Side-chain changes in a minibinder against an alpha/beta hydrolase

The binder covers an exposed strand, the loops around it and part of a nearby helix on its target, an alpha/beta hydrolase from Enterobacterales. All structures and binding outcomes here are computed, and none was measured in an experiment.

Target sequence: MIQHNNAGHFSPEAVILSPVMPLWDHGDFCAPLVLLLEKLGYRVSIIDTLSLINHVSPDLIDPDCFINAIEYELTQHFSKPYLLIGFAMAGTLVQLLASRLKMLTGVISVSGPGYADILLRDKLGQLIMLLKKNQLDESISLLHDFVIPEGGIPPSIISAIPNHLKDSAEKRLIIGFSLLLQFDARTVLCNYKGKFLSIVGECSQLATVHNQVVSSNLMHNLVVVEGAGMRPWNDQPELINDAINNWLKIL

Starting binder, 89 residues: HRRPGVYIFQFDFEGSLVSTRLDKDGNKSSEYKVNFAPIVDERPDPKKLEEALKELGEKDPQVKEAYEAFKKNNGDLYGAILALHKKYE

The predicted pose of the binder on its target:
């Protein structure tokens, strides 16, 4: 599913790939980023990343097939220069895609790891184990614990998934977390010679400072946001807006 | 209590990793620069990163501390330099 803002066809383009989520939220996950990009004159497209492979069996999806499918869809839909942005799992995905795509003006990873290190593999494993036991609510609750800044107080109220959507939500989470376990951008990101920004929260528990790709390319930057977890606009909205705005102005 | 800021890591034209903390107002509060020129290639090698930190640390006390933090944190370069920012804030 691709959603667009109302900007005209002469505007610079930005494409946002969604994280792993149980249900499509219609772009709520990135609403503050869309506002920032619109202020800068961008035409923004928001993609439900996992929806691009809806016709493939969950048991048969491997990371290379998934990456190839996303590359194909992006190439078919975006023929003009565009900024590519990915959140969490999609943050790793855009690092894997960057050197394959020809029309990029830049790439941003928001809370995307470079690879699944030991700590990330353990946490993703816990989420998947609960899902395979049909404990969807418990897995979503644990995910909420992981996305806040480390040491923070988890929310006491979590929205329930409607019963008729629980199977779909469970499949989406299993597929997304399983792909993230297998993604590894460490040997691929260096092949992208354009502008790249990685943003990670200092207190983040999944994508961390420790699982970022070290890149010696002078066009590649890492920004670490103090006090932030996986959702920098929830935790430090002014800091992330300033960091992205300043980086975009140089683009 | 210190106001939150950001840390910006980037390589420069000479192959140095420059790490800068900016406070909420955009003012620089600390900065470290480590020259990795011998390891500036398409695929950074963790062993070469360790060797470069060790060699440079013989000449620069700040780099020596980054090298010791790098070793202690299992080769985590960004985490090591972040720890230096926090130690000397």
């Amino acid at each position: 599913m691709i959603q667009h803002n109302n900007a005209g066809h002469f505007s610079p383009e930005a494409v946002i790939l969604s994280p792993v989520m149980p249900l499509w939220d219609h772009g709520d996950f990135c609403a503050p980023l869309v506002l920032l990009l619109e202020k800068l004159g961008y035409r923004v497209s928001i993609i439900d990343t996992l929806s691009l492979i809806n016709h493939v069996s969950p048991d048969l999806i491997d990371p290379d097939c998934f990456i190839n499918a996303i590359e194909y869809e992006l190439t078919q839909h975006f023929s003009k220069p565009y900024l590519l942005i990915g959140f969490a799992m999609a943050g790793t995905l855009v690092q894997l895609l960057a050197s394959r795509l020809k029309m990029l003006t830049g790439v941003i990873s928001v809370s995307g790891p470079g690879y699944a290190d030991i700590l990330l593999r353990d946490k993703l494993g816990q989420l998947i184990m609960l899902l395979k036991k049909n404990q969807l609510d418990e897995s979503i609750s644990l995910l909420h614990d992981f996305v806040i800044p480390e040491g923070g107080i988890p929310p006491s109220i979590i929205s329930a998934i409607p019963n008729h959507l629980k199977d779909s939500a469970e499949k989406r989470l299993i597929i997304g977390f399983s792909l993230l376990l297998q993604f590894d951008a460490r040997t691929v990101l260096c092949n992208y010679k354009g502008k790249f920004l990685s943003i990670v929260g200092e207190c983040s528990q999944l994508a961390t400072v420790h699982n970022q790709v070290v890149s010696s390319n002078l066009m590649h930057n890492l920004v670490v946001v103090e006090g932030a977890g996986m959702r920098p606009w929830n935790d430090q909205p002014e800091l992330i807006n300033d960091a992205i705005n300043n980086w975009l102005k140089i683009l | 209590h210190r106001r939150p800021g950001v840390y910006i890591f980037q390589f420069d034209f000479e192959g140095s990793l420059v790490s800068t903390r900016l406070d909420k107002d955009g003012n620089k509060s600390s900065e470290y620069k480590v020259n990795f020129a011998p390891i500036v290639d398409e695929r950074p090698d963790p062993k070469k990163l360790e060797e470069a930190l060790k060699e440079l640390g013989e000449k620069d006390p700040q780099v020596k501390e980054a090298y010791e933090a790098f070793k202690k944190n299992n080769g985590d370069l960004y985490g090591a330099i972040l720890a230096l920012h926090k130690k000397y804030e």

Each design makes one change to the parent, the best binder up to that point.

1. Does p.Tyr78Leu, in the binder's third helix, give tighter binding than the parent? Result: No; predicted binding is weaker. Tyr78 rests against target Gln212, Val214 and Leu222. Leucine keeps the latter two and reaches target Val209 but loses Gln212, so the broader ring may fill this site better in this parent.

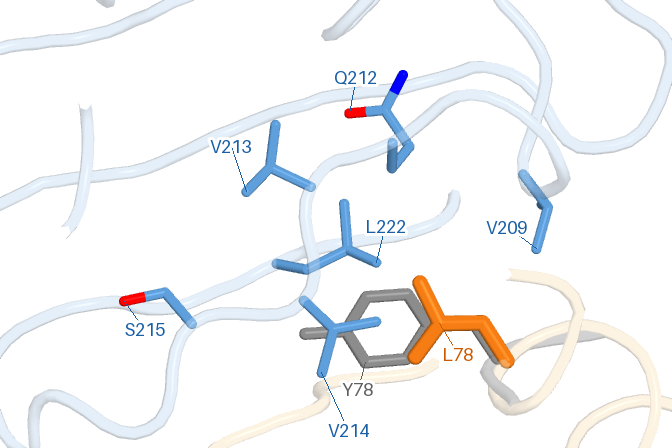
The p.Tyr78Leu site, with the old side chain gray, the new one orange and target residues, including Val209, Gln212, Val214 and Leu222, blue. In every panel, a dashed line is a polar contact in that particular model; some don't hold up in repeat predictions, and the text doesn't count them.

2. What impact does the loop change p.Lys24Ser have on binding strength? Result: Predicted strength is essentially unaffected. Lys24 forms a salt bridge with target Glu238 and lies against Leu239, whereas serine only grazes Leu239. The bridge may be worth little, as is common for charges exposed to water.

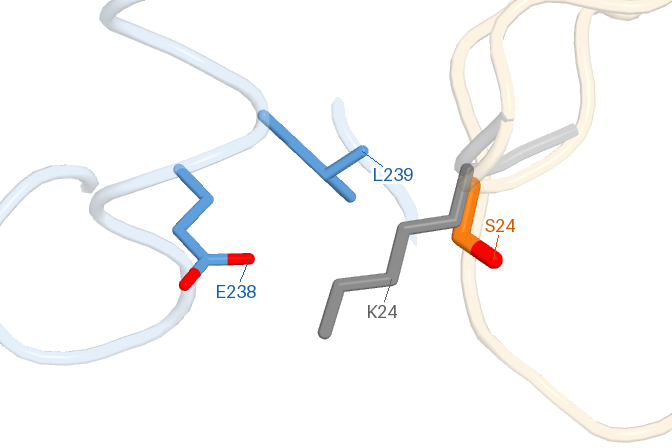
The p.Lys24Ser site with target Glu238 and Leu239.

3. Does p.Gln10Leu, in the binder's first strand, raise, lower or preserve binding? Result: It preserves modelled binding. Both side chains merely brush target His220 and Asn221, polar residues that probably offer leucine little to bury itself against.

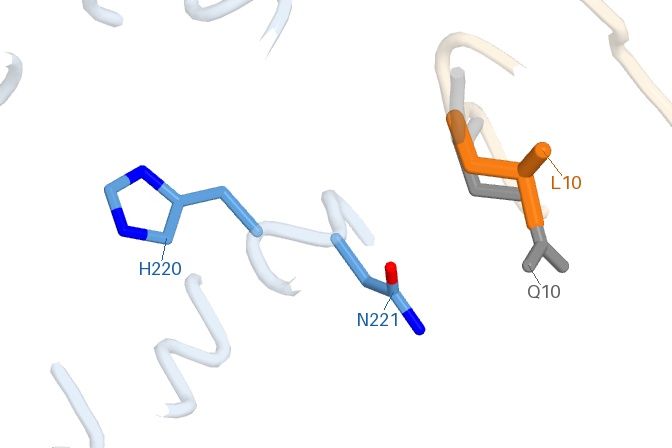
The p.Gln10Leu site with target His220 and Asn221.

4. Is binding increased, decreased or unchanged by the loop change p.Phe13Tyr? Result: About unchanged, by prediction. Either ring leans on target Leu218, and the added hydroxyl finds no hydrogen-bond partner on the target.

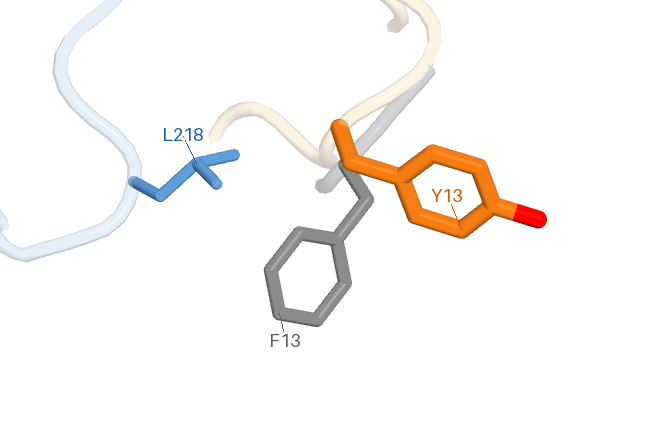
The p.Phe13Tyr site with target Leu218.

5. Does the p.Phe13Glu variant bind more tightly than the parent? Result: Yes, it is predicted to, and it becomes the parent. Glutamate hardly reaches target Leu218, where the ring rested, so local contact does not explain the gain. Elsewhere, binder Ile8 meets target Val223, binder Phe11 meets target Val214, and binder Tyr78 hydrogen-bonds to the backbone of target Ser215. These shifts may outweigh the losses: binder Tyr7 gives up packing with target Val224 and a hydrogen bond to Glu226, and binder Lys86 no longer presses against target Glu202.

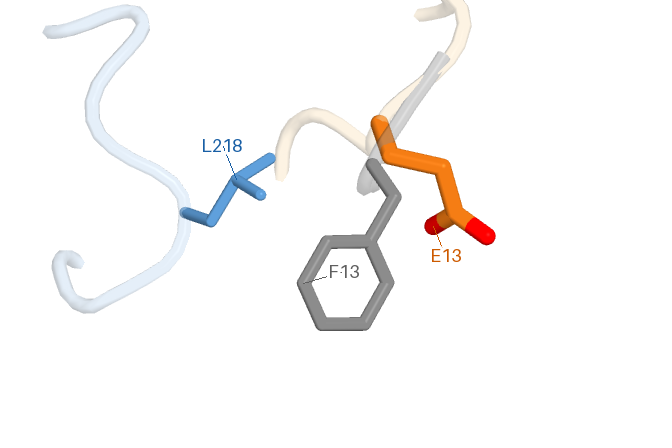
The p.Phe13Glu site with target Leu218.

6. How does p.Tyr7Arg, in the first strand, affect binding strength? Result: Computed strength stays about level. Arginine replaces the ring's contact with target Glu226 by a salt bridge. The main-chain hydrogen bond to target Val224 persists and may matter more than either side chain.

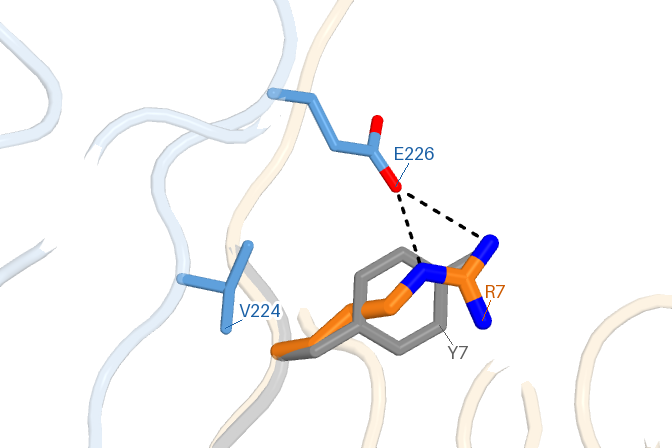
The p.Tyr7Arg site with target Val224 and Glu226.

7. Does the loop change p.Asp76Ser raise, lower or preserve binding? Result: It raises predicted binding and is carried forward. Serine stays against target His210 without aspartate's hydrogen bond, and binder Asn73 now bonds to that histidine. Binder Pro4 gains contact with target Glu226, while binder Tyr78 loses its bond to target Ser215. A small neutral residue may cost less than a carboxylate to shield from water here.

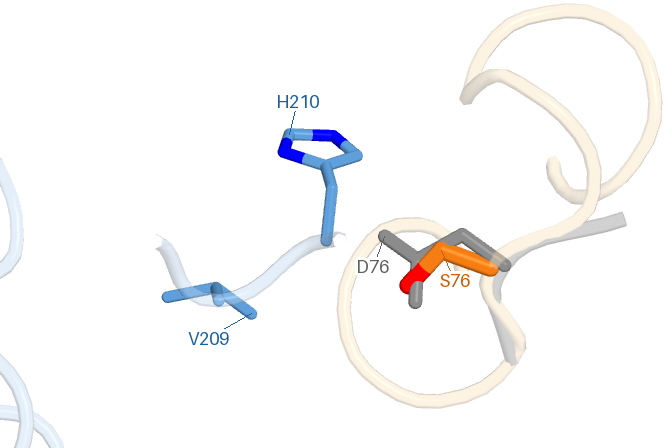
The p.Asp76Ser site with target Val209 and His210.

8. Is binding increased, decreased or unchanged by p.Tyr78Ile, in the third helix? Result: Essentially unchanged in the model. Isoleucine trades target Gln212 for Val209 while keeping Val214 and Leu222. Leucine makes the same trade in design 1 and fares worse, so these contacts do not explain the difference; side-chain shape or the different parent might.

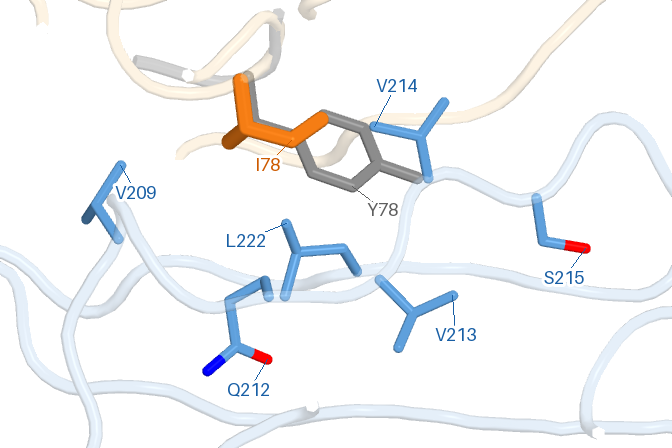
The p.Tyr78Ile site with target Val209, Gln212, Val214 and Leu222.

9. Does p.Leu82Ser, in the same helix, tighten binding? Result: No, predicted binding is much the same. Leucine's hydrophobic contact with target Val209 nearly disappears. New hydrogen bonds, from binder Asp41 to target Ser216 and from binder Ser76 to the backbone of target His210, may compensate.

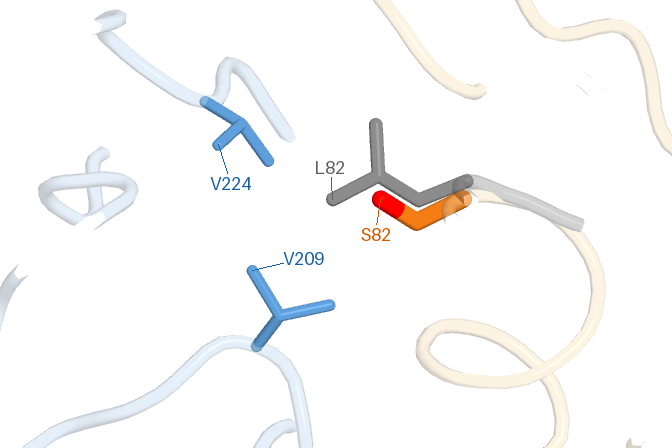
The p.Leu82Ser site with target Val209 and Val224.

10. What does p.Tyr7Gln do to binding strength? Result: Expected strength is largely unaffected. Glutamine loses the ring's contact with target Glu226 but retains the main-chain bond to Val224. Together with the arginine variant, this suggests that the position works chiefly through strand pairing.

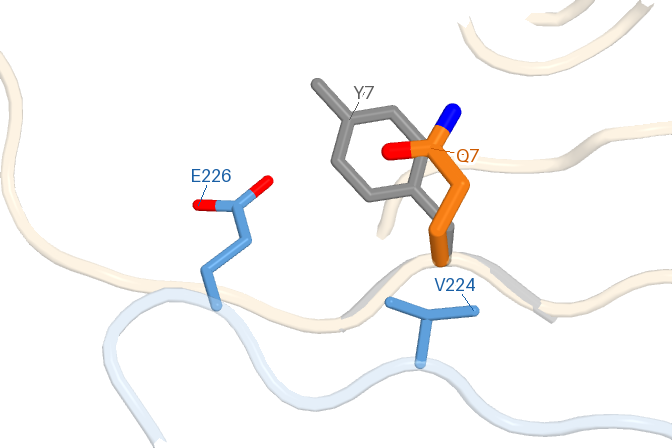
The p.Tyr7Gln site with target Val224 and Glu226.

11. Does the loop change p.Asn73Leu raise, lower or preserve binding? Result: It preserves predicted binding. Leucine lies against target His210 in place of asparagine's hydrogen bond. In possible compensation, binder Ser76 bonds to that histidine, binder Tyr78 bonds to the backbone of target Ser215, and binder Glu42 forms a salt bridge with target Lys193.

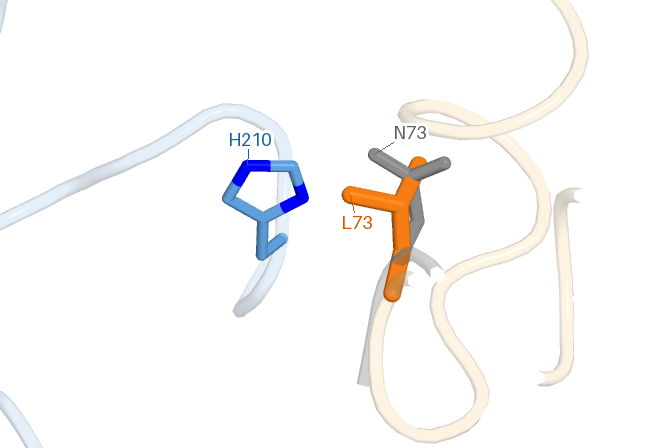
The p.Asn73Leu site with target His210.

12. Is binding increased, decreased or unchanged by p.Gln10Arg? Result: Computed binding is about unchanged. In this parent, Gln10 sits against target Asn221 and hydrogen-bonds to it and to the backbone of target Leu218. Arginine only skims target His220 and Asn221, suggesting that those bonds bring little net benefit.

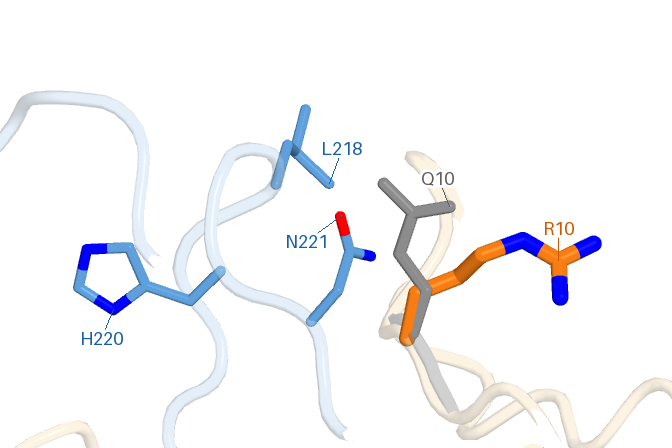
The p.Gln10Arg site with target Leu218, His220 and Asn221.

13. Does p.Ile8Glu, in the first strand, give tighter binding than the parent? Result: No, modelled binding is essentially unchanged. Both residues contact target Val223, although binder Pro4 loses its contact with target Glu226. Glutamate's carbon stem may stand in for isoleucine while its charge stays in water.

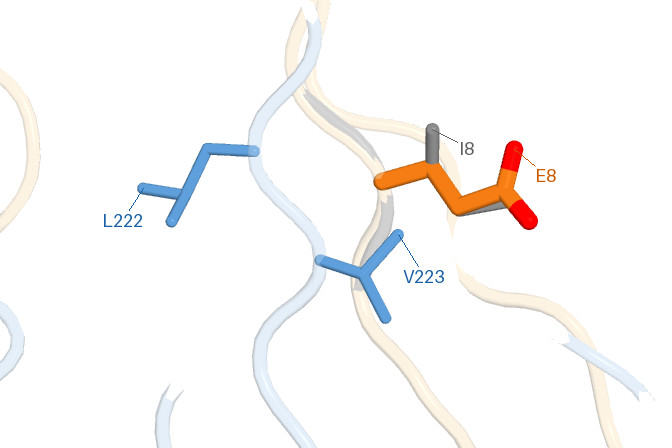
The p.Ile8Glu site with target Leu222 and Val223.

14. What impact does p.Phe11Asn, in the same strand, have on binding strength? Result: Predicted strength holds about steady. The ring covers target Val214, Ser215 and Ser216; asparagine keeps Ser216 and hydrogen-bonds to the backbone of Ser215 and Asn217. Binder Gln10 loses its contacts, while binder Glu13, Val40 and Tyr78 gain contacts along this target loop. Polar bonding appears able to substitute for the ring.

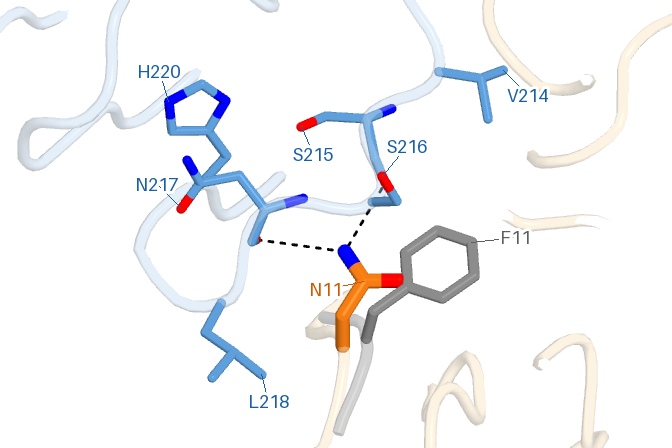
The p.Phe11Asn site with target Val214, Ser215, Ser216 and Asn217.

15. Does the loop change p.Arg43Leu raise, lower or preserve binding? Result: It raises predicted binding, and this design becomes the parent. Arginine only brushes target Ser216 and leucine only brushes Val214, so direct contact explains little. Binder Pro46 now settles against target Arg186 and Thr187, and binder Glu13 against target Leu218, while binder Phe11 leaves target Val214. Losing the long, charged side chain may let the binder loop sit more favorably.

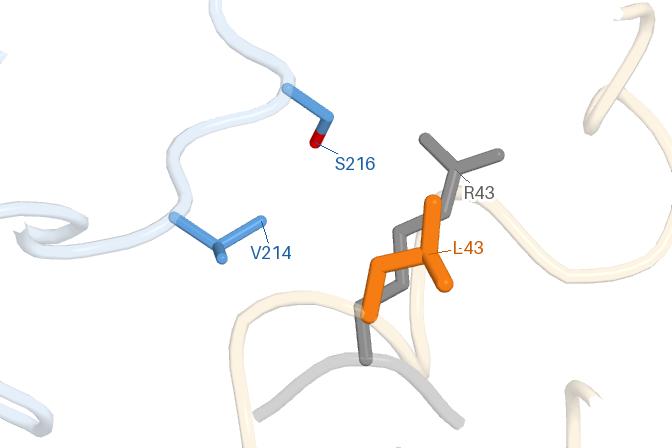
The p.Arg43Leu site with target Val214 and Ser216.

16. Is binding increased, decreased or unchanged by p.Phe11Tyr? Result: Roughly unchanged, by prediction. Tyrosine keeps the ring's contacts with target Ser215 and Ser216 and adds a hydrogen bond to the Ser215 backbone. Binder Gln10 loses its bond to target Leu218 and its packing with Asn221, and binder Glu13 eases away from Leu218, perhaps cancelling any gain.

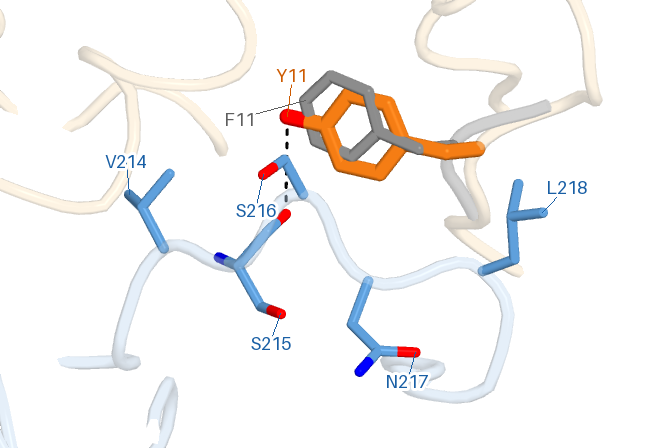
The p.Phe11Tyr site with target Ser215, Ser216 and Leu218.

17. Does p.Arg3Glu, in the binder's N-terminal loop, tighten binding? Result: No, predicted binding is essentially unchanged. Either residue scarcely reaches target Glu226, probably too loosely for the reversed charge to matter.

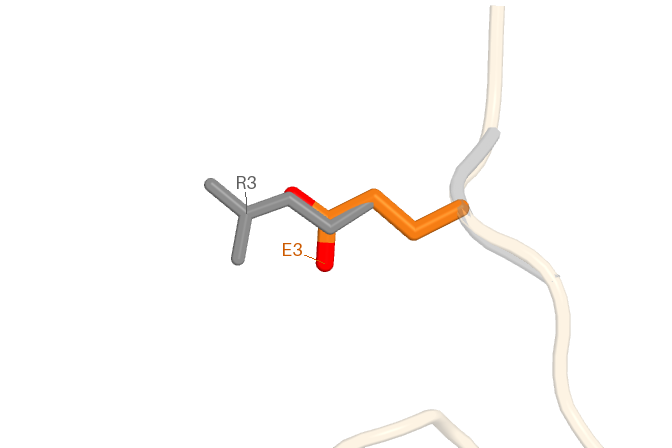
The p.Arg3Glu site, with no target residue near enough to draw.

The best binder overall is design 15, carrying p.Phe13Glu/p.Arg43Leu/p.Asp76Ser. Its predicted binding is far better than that of the start, and its interface is modelled with confidence.

Final binder: HRRPGVYIFQFDEEGSLVSTRLDKDGNKSSEYKVNFAPIVDELPDPKKLEEALKELGEKDPQVKEAYEAFKKNNGSLYGAILALHKKYE

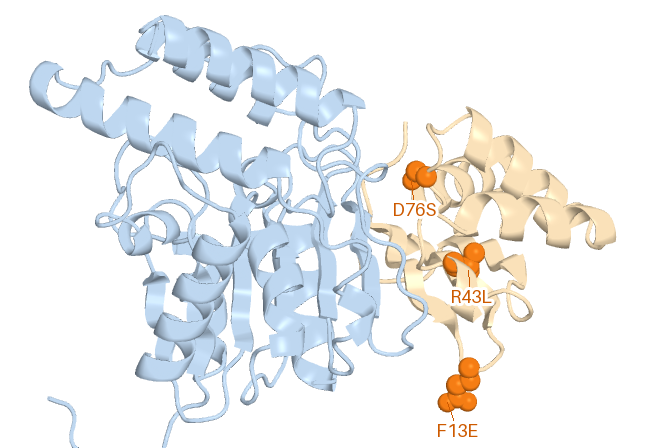
The final complex, with the target pale blue, the binder pale orange and side chains that differ from the start as orange spheres.

The predictions favor a binder that pairs with the target's exposed strand: binder Gly5, Tyr7 and Phe9 bond through their backbones to target Glu226, Val224 and Leu222. Nonpolar binder Pro4, Val6 and Phe9 cover target Leu222 to Val225 and Leu239, while binder Arg2 and Arg21 supply positive charge to target Glu226. Of these binder residues only Tyr7 is varied, so the roles of the others are inferred from structure.

The favored choices around this core are glutamate over an aromatic ring at binder position 13, leucine over arginine at 43, and small, neutral serine over aspartate at 76. Position 78 suits a bulky side chain against target Val214 and Leu222, with tyrosine retained, isoleucine tolerated and leucine best avoided on the evidence of the starting binder. Positions 3, 7, 8, 10, 11, 24, 73 and 82 accept the changes tried, and an added hydrogen bond or salt bridge alone is no reason to expect tighter binding.